Q: How does an antibody grip a surface where charged arginines lie among aromatic and greasy side chains? That is the problem at this site on thiosulfate dehydrogenase from Thermaceae.

The target sequence is MNRPSTLLLVLITTLVFAQPPAPSISTQAQRGMALVLQQCAACHGARLEGRYGPPLSGPHFLGRWGGRGAEELRRYILTRMPLGRAGSLSQEQTLDLLAYLLQANGVLHAETLNLEALPKLVLPRP

The starting antibody Fv is VH: QVQLVQSGAEVKKPGASVKVSCKASGYDFIRYLIHWVRQAPGQGLEWMGYIYPVKSVTKYNEKFKGKATMTSDTSASTAYMELSSLRSDDTAVYYCARSSWDTDGFDYWGQGTTVTVSS VL: DIVMTQSPSTLSASVGDRVTITCKASQSIIDFLAWYQQKPGKAPKLLISDATSLESGVPSRFSGSGSGTEFTLTISSLQPDDFATYFCQQYYEYPFTFGQGTKLEIK

Predicted structure:
């Protein structure tokens, strides 16, 4: 009693994964978004909409931070956040986070953010 | 209407403990920090620390670590501060005060709780 | 710790006067500064946040100015209700610290 071995021909099609459309945000901001999801979203929302903490985008955020320099926001995040773990973010992580926040609020479009650029960037008023 | 109502005055002997309460109303308790500030007789204001009620996350002024313990009960919208091993120089008015994360000015204050430590 | 130094410690003035109170930080606090008014036996009341932003319900005769290390509270025309003690407070770095206070007295 022989069972025929059915060799399932698996067609391995090389799926060319279409690159998602070139992201409209920098690689730095992509790292920042990942950090937000890991470290900030529990309080601020995964879409920066606010939860237990305030929104990190939109009119409420810009009402607080509008007219202030990006360097001021960087130092605030670096020294005051996350609550209970203030000072746990590195300077590089903070800059990555900031790049994402600035892009989410329309201040940057795909530029890489560096420390030398920060004194020239002012957050828009809502 | 935002309001912070503190527990009443306390008279204690040296070595005792006291627990001051701060009951919040008129706002979403878990969205704001509660700070504790002391004012000794005839003196200025001194920040003791804060609690973030949702996760009982605290930040203490190092001067008060080991002296003060800040807790909260989110179901009762109430913050607490316990002072241990009281000494006569702990005699002061103790305030609770609210701040938002994005505005760190203390916009609403409790009426204060006088703690007197005398032998 | 950031030391906040107010001047003067006591200020005598008459109703209608323009007064200024100065607050100096031992290092830059950018604009992370609040002003409070305290009357005897009462809790402090927030007047100004972020150095210049007038709190809702505070009379427009109060104004704040400055950034960095030097800040000024101005009352443009004193009213009887303004005689009190005034404190500045920084919230740039932990621990948050207050100035020692300025007592504004009637002349």
């Amino acid at each position: 009693m022989n069972r025929p071995s059915t060799l399932l021909l698996v067609l391995i099609t090389t799926l060319v994964f279409a690159q998602p459309p070139a992201p409209s945000i920098s690689t730095q901001a992509q790292r920042g978004m990942a950090l937000v999801l890991q470290q900030c979203a529990a309080c601020h929302g995964a879409r920066l909409e606010g939860r237990y903490g305030p929104p990190l985008s939109g009119p409420h955020f810009l009402g607080r931070w509008g007219g202030r320099g990006a360097e001021e926001l960087r130092r605030y995040i670096l020294t005051r956040m996350p609550l209970g773990r203030a000072g746990s973010l590195s300077q590089e992580q903070t800059l990555d986070l900031l790049a994402y926040l600035l892009q989410a609020n329309g201040v940057l479009h795909a530029e890489t953010l560096n420390l030398e650029a920060l004194p020239k960037l002012v957050l828009p008023r809502p | 209407q935002v309001q912070l109502v503190q527990s009443g005055a306390e008279v204690k002997k040296p070595g005792a403990s006291v627990k001051v309460s701060c009951k919040a109303s008129g706002y979403d308790f878990i969205r704001y920090l509660i700070h504790w500030v002391r004012q000794a007789p005839g003196q200025g204001l001194e920040w003791m620390g804060y609690i973030y009620p949702v996760k009982s996350v605290t930040k203490y002024n190092e001067k008060f670590k080991g002296k003060a313990t800040m807790t909260s009960d989110t179901s009762a919208s109430t913050a607490y501060m316990e002072l241990s091993s009281l000494r006569s120089d702990d005699t002061a008015v103790y305030y609770c005060a609210r701040s938002s994360w994005d505005t760190d000015g203390f916009d609403y204050w409790g009426q204060g709780t006088t703690v007197t430590v005398s032998s | 710790d950031i030391v906040m130094t107010q001047s003067p410690s006591t200020l005598s003035a008459s109703v209608g006067d323009r007064v200024t109170i100065t607050c100096k930080a031992s290092q830059s606090i950018i604009d992370f500064l609040a002003w409070y008014q305290q009357k005897p036996g009462k809790a402090p009341k927030l007047l100004i946040s972020d150095a210049t932003s007038l709190e809702s319900g505070v009379p427009s005769r109060f104004s704040g100015s400055g950034s960095g290390t030097e800040f000024t509270l101005t009352i443009s025309s004193l009213q009887p209700d303004d005689f009190a003690t005034y404190f500045c407070q920084q919230y740039y770095e932990y621990p948050f610290t207050f100035g020692q206070g300025t007592k504004l007295e009637i002349k």

A: The structures and outcomes here are all computed, so experiments might show something different. HC and LC mark the binder's heavy and light chains, each numbered sequentially, and residues without a chain label belong to the target. Each variant is compared with the template, the best design so far.

Q: Is there any binding penalty from LC Asp50Leu?

A: None is predicted, and no bonus either, so the template stays. In CDR-L2, the aspartate forms salt bridges with Arg64 and Arg68, whereas leucine finds no lasting partner. Polar contacts to Arg75, Tyr76 and Arg80 also disappear elsewhere. The contacts don't explain why this costs nothing.

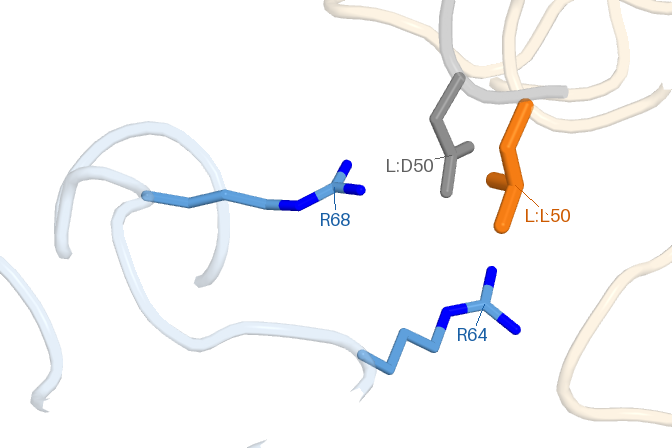
LC Asp50Leu, with the old side chain in gray, the new in orange, and target Arg64 and Arg68 in blue. Throughout, dashed lines are the polar contacts of just the one model drawn; the text follows the consensus of the predictions, so the two can differ.

Q: Is HC Arg31Lys with HC Trp101Gln an upgrade?

A: No, a predicted downgrade. The CDR-H1 arginine hydrogen-bonds to the Arg51 backbone, and the CDR-H3 tryptophan lies against Cys43, His44, Gly53, Pro54, Met81 and Leu83. The variant has no reliable bound structure. Losing that broad ring is the likelier cause, but the mutations aren't separated.

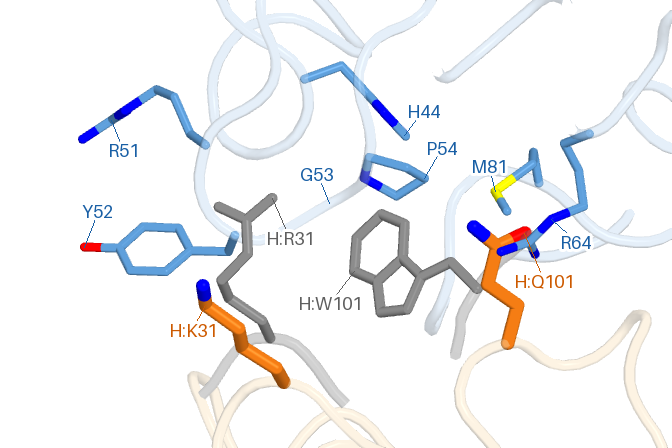
HC Trp101Gln and HC Arg31Lys, with target residues including His44, Arg51, Pro54 and Met81.

Q: Does LC Phe96Gln tend to improve or spoil binding?

A: It is predicted to spoil it. This CDR-L3 ring rests against Arg80, and the glutamine's placement is uncertain. Arginine has a flat head and a hydrocarbon stem, which plausibly suit a phenyl ring better than a flexible amide.

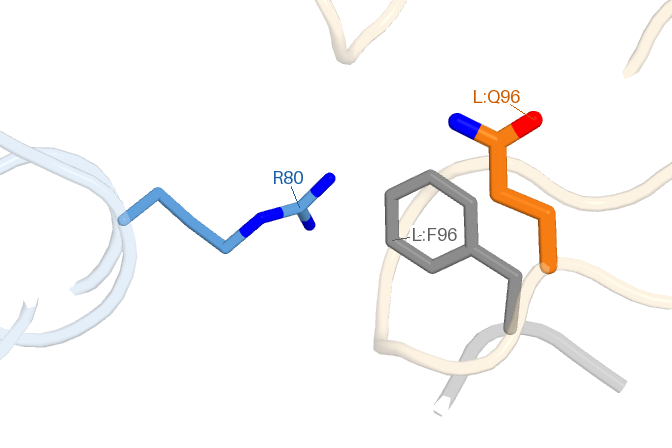
LC Phe96Gln, with target Arg80.

Q: Is the effect of HC Thr103Arg plus LC Phe96Tyr on affinity positive, negative or null?

A: Strongly negative in the prediction. The CDR-H3 threonine only grazes Arg64, while the phenylalanine supports Arg80. The new contacts are unclear. A positive charge among arginines could be to blame, as could an added hydroxyl crowding Arg80.

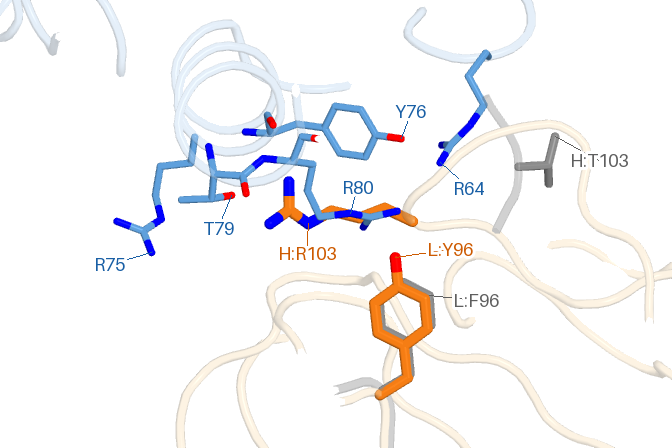
HC Thr103Arg and LC Phe96Tyr laid onto the template's pose, with target Arg64, Arg75, Tyr76, Thr79 and Arg80.

Q: Does HC Asp104Asn make the binder stickier?

A: No, it is modelled as less sticky, with no dependable pose. This CDR-H3 aspartate forms a salt bridge with Arg80. Asparagine is nearly the same size but neutral, which suggests that the charge matters.

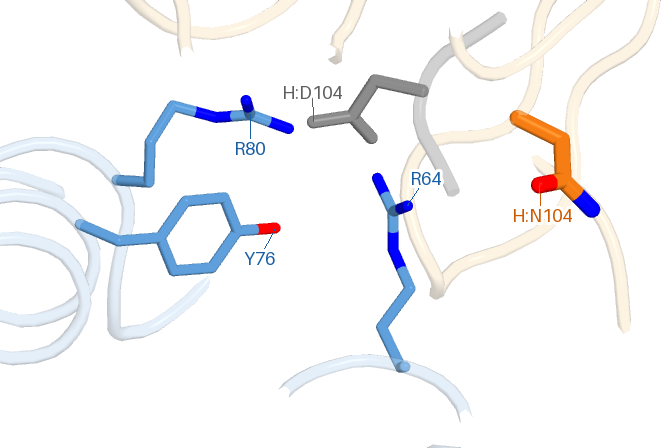
HC Asp104Asn, with target Arg64, Tyr76 and Arg80.

Q: Any penalty from HC Ile30Val?

A: Neither a penalty nor a bonus is expected. The CDR-H1 isoleucine leans on target Tyr52, which valine, one carbon smaller, hardly reaches. That bit of packing appears to be worth little.

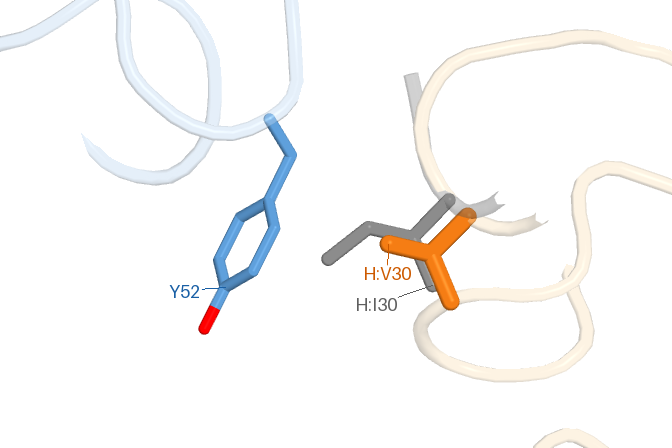
HC Ile30Val, with target Tyr52.

Q: Is HC Tyr50Val with LC Tyr94Glu an upgrade?

A: No, it computes as a downgrade. HC Tyr50, in CDR-H2, just brushes Leu83 and Gly84, while LC Tyr94, in CDR-L3, lies against Arg80 and hydrogen-bonds to it. Glutamate could in principle pair with arginine, but no trustworthy pose emerges, and either lost ring might account for the drop.

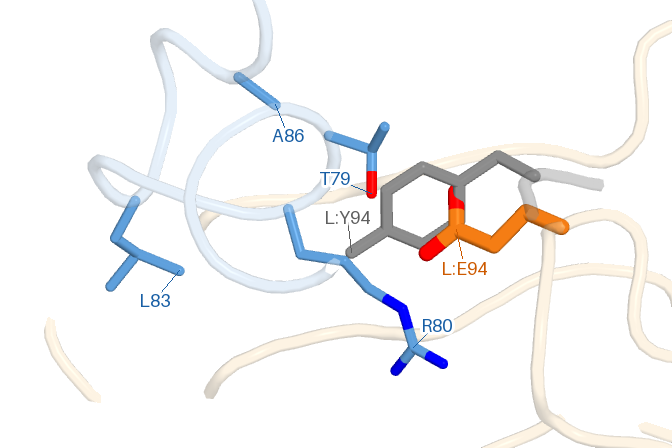
LC Tyr94Glu, with target Thr79, Arg80, Leu83 and Ala86.

Q: Would HC Asp104Tyr improve binding or spoil it?

A: It is predicted to spoil it badly. The charge that pairs with Arg80 is gone, and the ring can't be placed with confidence. Since tyrosine fares worse than asparagine, its bulk probably adds to the cost.

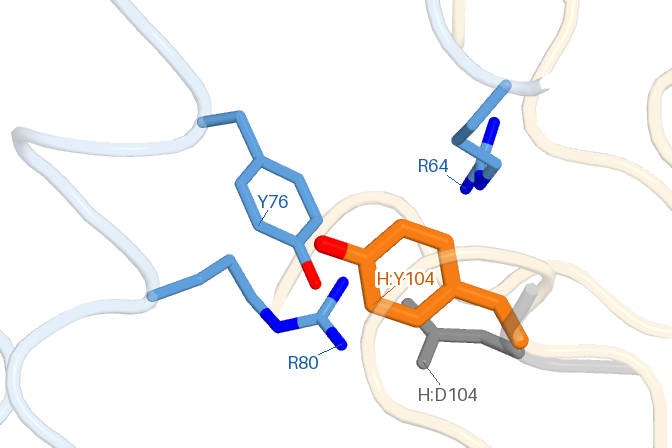
HC Asp104Tyr laid onto the template's pose, with target Arg64, Tyr76 and Arg80.

Q: Is HC Tyr50Val with LC Ile30Asn positive, negative or null for affinity?

A: Negative, as computed. The CDR-L1 isoleucine sits against Glu72, and the variant's contacts are unresolved. Both variants carrying HC Tyr50Val lose ground, which casts suspicion on it without clearing the asparagine.

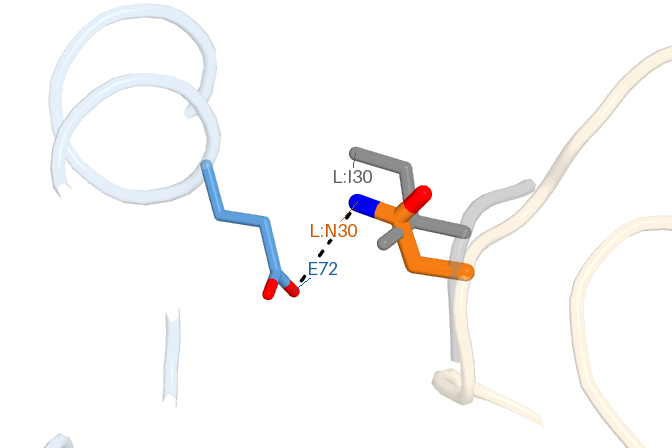
LC Ile30Asn, with target Glu72.

Q: Do HC Tyr50His and HC Asp102Asn make it stickier?

A: No, the prediction is less sticky. HC Asp102, in CDR-H3, touches Pro54 and makes a backbone hydrogen bond with Arg64. With the new pose uncertain, the loss could reflect either the missing charge near that arginine or the smaller ring beside Leu83.

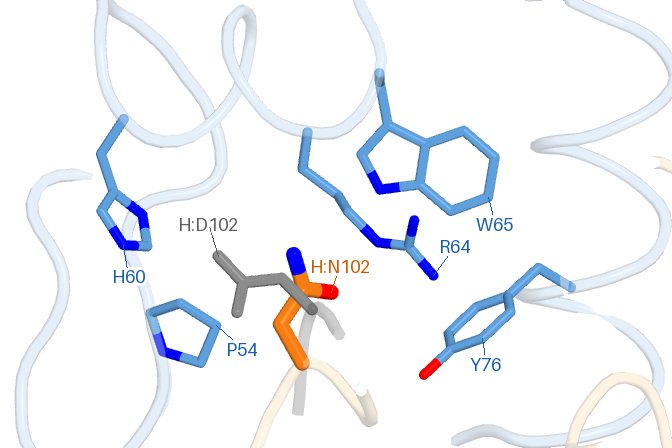
HC Asp102Asn, with target Pro54, His60, Arg64, Trp65 and Tyr76.

Q: Any binding penalty from HC Val57Met with LC Phe32Trp?

A: None; it's a large predicted bonus, and this variant becomes the template. In CDR-H2, methionine keeps valine's contact with Leu83 but not Gly84. In CDR-L1, tryptophan meets Trp65 and Tyr76, as phenylalanine does. Larger side chains may fill these patches better, though neither can take the credit alone.

Elsewhere, HC Trp101 trades its backbone hydrogen bond with Tyr76 for a side-chain one, and HC Asp102 gains bonds to Tyr76 and Arg80. LC Tyr94 loses its bond to Arg80, and LC Asp50 its packing against Arg68.

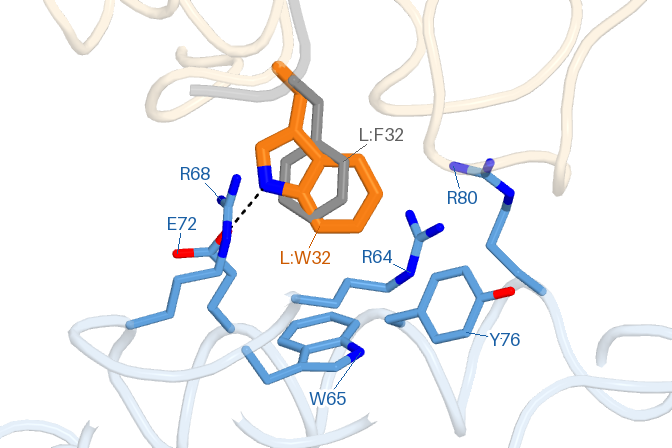
LC Phe32Trp, with target residues including Trp65, Glu72 and Tyr76.

Q: Is HC Asp104Glu an upgrade?

A: No, more of a predicted sidegrade, so aspartate stays. In this template its salt bridge is with Arg64, and glutamate keeps that pairing. The extra length seems tolerable in this setting.

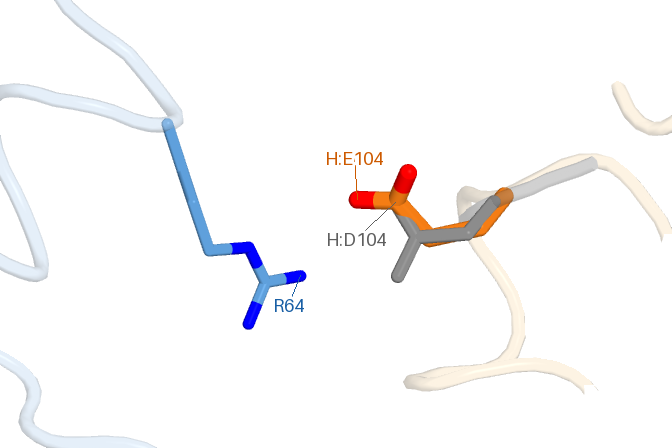
HC Asp104Glu, with target Arg64.

Q: Does HC Tyr50Met with HC Thr103Leu tend to improve or spoil binding?

A: It tends to spoil it in the model. Methionine, like tyrosine, only skims Leu83. Leucine keeps threonine's contact with Tyr76, adding Trp65 and a backbone hydrogen bond with Arg64. However, HC Trp101 and HC Asp102 lose their side-chain bonds to Tyr76 while picking up other contacts. That rearrangement or the missing tyrosine may outweigh the gains.

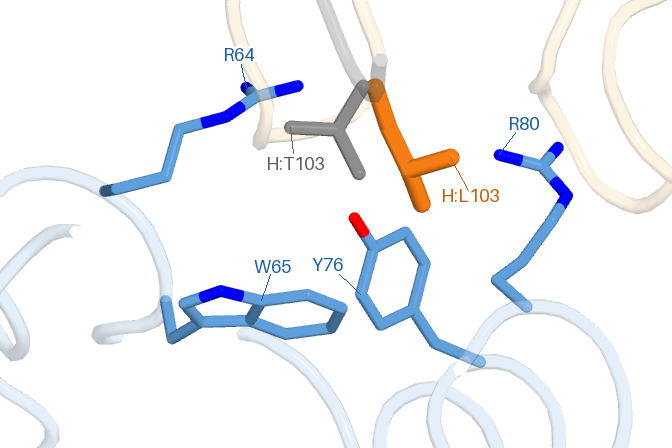
HC Thr103Leu, with target Arg64, Trp65, Tyr76 and Arg80.

Q: Is the effect of HC Tyr50Asp positive, negative or null?

A: Strongly negative for predicted affinity, with no credible pose. The tyrosine's glancing contact with Leu83 doesn't explain so large a loss. Every variant replacing it fares worse, so the ring may brace the binder's own loops, a job that would especially ill suit a small, charged residue.

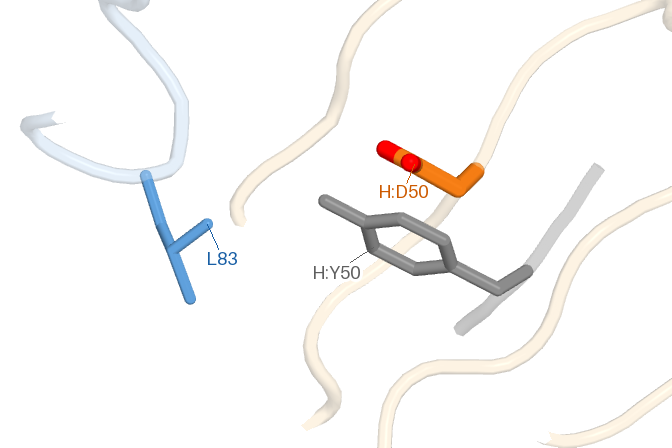
HC Tyr50Asp, with target Leu83.

Q: Does LC Ile30Ser make the binder stickier?

A: Yes, stickier by prediction, and the mutation joins the template. Isoleucine merely rests against Glu72, whereas serine hydrogen-bonds to it, and LC Tyr92 gains a backbone bond with Arg75. A small hydroxyl is plausibly a better neighbour for a carboxylate than a hydrocarbon is.

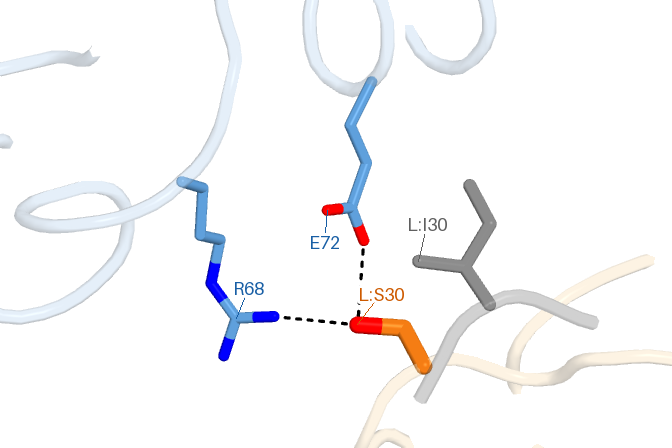
LC Ile30Ser, with target Arg68 and Glu72.

Q: On this template, is there any penalty from HC Asp104Glu?

A: Yes, a predicted penalty, so it isn't kept. Either acid now scarcely reaches Arg64. With glutamate, HC Trp101 and HC Asp102 lose their side-chain bonds to Tyr76, in the same reshuffle seen in the variant containing HC Thr103Leu. The longer side chain may unsettle the loop here, despite being harmless on the previous template.

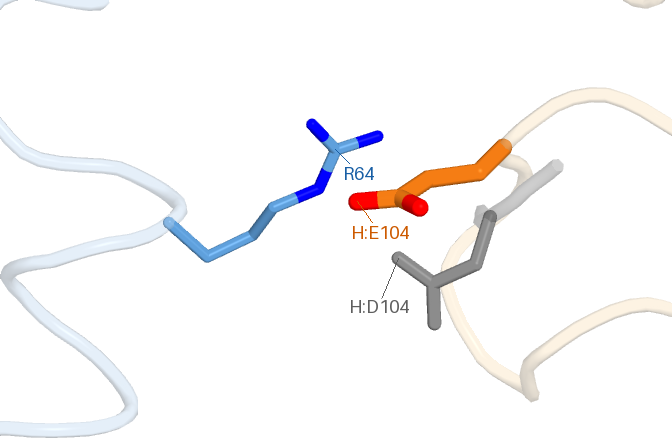
HC Asp104Glu, shown with target Arg64.

Q: Is HC Leu33Phe an upgrade?

A: Yes, a predicted upgrade, and it is carried forward. The CDR-H1 leucine makes only faint contact with Leu83, while phenylalanine settles against it, probably covering that greasy surface better. HC Trp101 and HC Asp102 exchange their Tyr76 hydrogen bonds for backbone bonds with Arg64, and HC Asp102 also bonds to His60. HC Tyr52 stops packing against target Tyr52. The Tyr76 bonds therefore look replaceable.

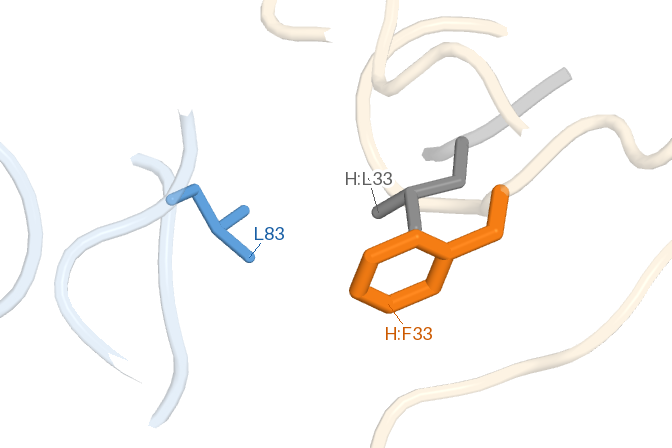
HC Leu33Phe, with target Leu83.

Q: Which design ranks best overall?

A: The one combining HC Leu33Phe, HC Val57Met, LC Ile30Ser and LC Phe32Trp. It is predicted to bind far better than the start, and its interface is modelled with confidence.

Its sequence is VH: QVQLVQSGAEVKKPGASVKVSCKASGYDFIRYFIHWVRQAPGQGLEWMGYIYPVKSMTKYNEKFKGKATMTSDTSASTAYMELSSLRSDDTAVYYCARSSWDTDGFDYWGQGTTVTVSS VL: DIVMTQSPSTLSASVGDRVTITCKASQSISDWLAWYQQKPGKAPKLLISDATSLESGVPSRFSGSGSGTEFTLTISSLQPDDFATYFCQQYYEYPFTFGQGTKLEIK

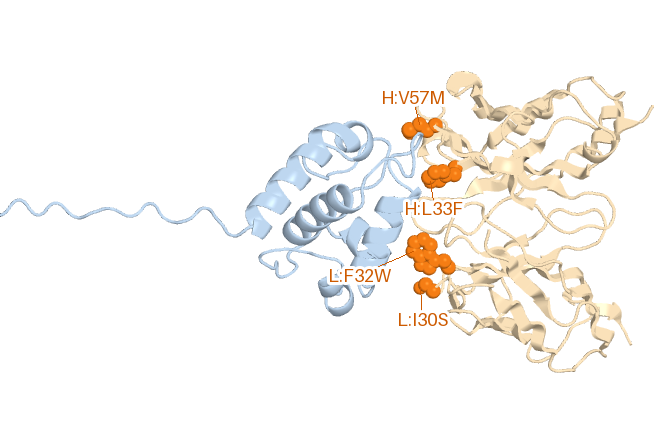
The whole final complex, with the target in pale blue, the binder in pale orange, and side chains that differ from the start as orange spheres.

Q: What does this target want from a binder?

A: The predictions favor large nonpolar side chains on its greasy patches. HC Trp101 spans Gly53, Pro54, Met81 and Leu83, with HC Phe33, HC Tyr52 and HC Met57 also gathering around Leu83. LC Trp32 covers Trp65 and Tyr76, though its benefit is seen only together with HC Met57.

On the charged surface, they favor a small hydrogen-bond donor, LC Ser30, beside Glu72, and a short acid, HC Asp104, near Arg80 and Arg64. The rings of LC Tyr94 and LC Phe96 flank Arg80, while LC Tyr92 and LC Glu93 hold Arg75.

They argue against removing the charge at HC Asp104, enlarging it, or making LC Phe96 more polar, and, less directly, against shrinking HC Trp101. They also caution against judging by contacts alone: LC Asp50 gives up its salt bridges at no predicted cost, while HC Tyr50, which hardly meets the target, is best left in place.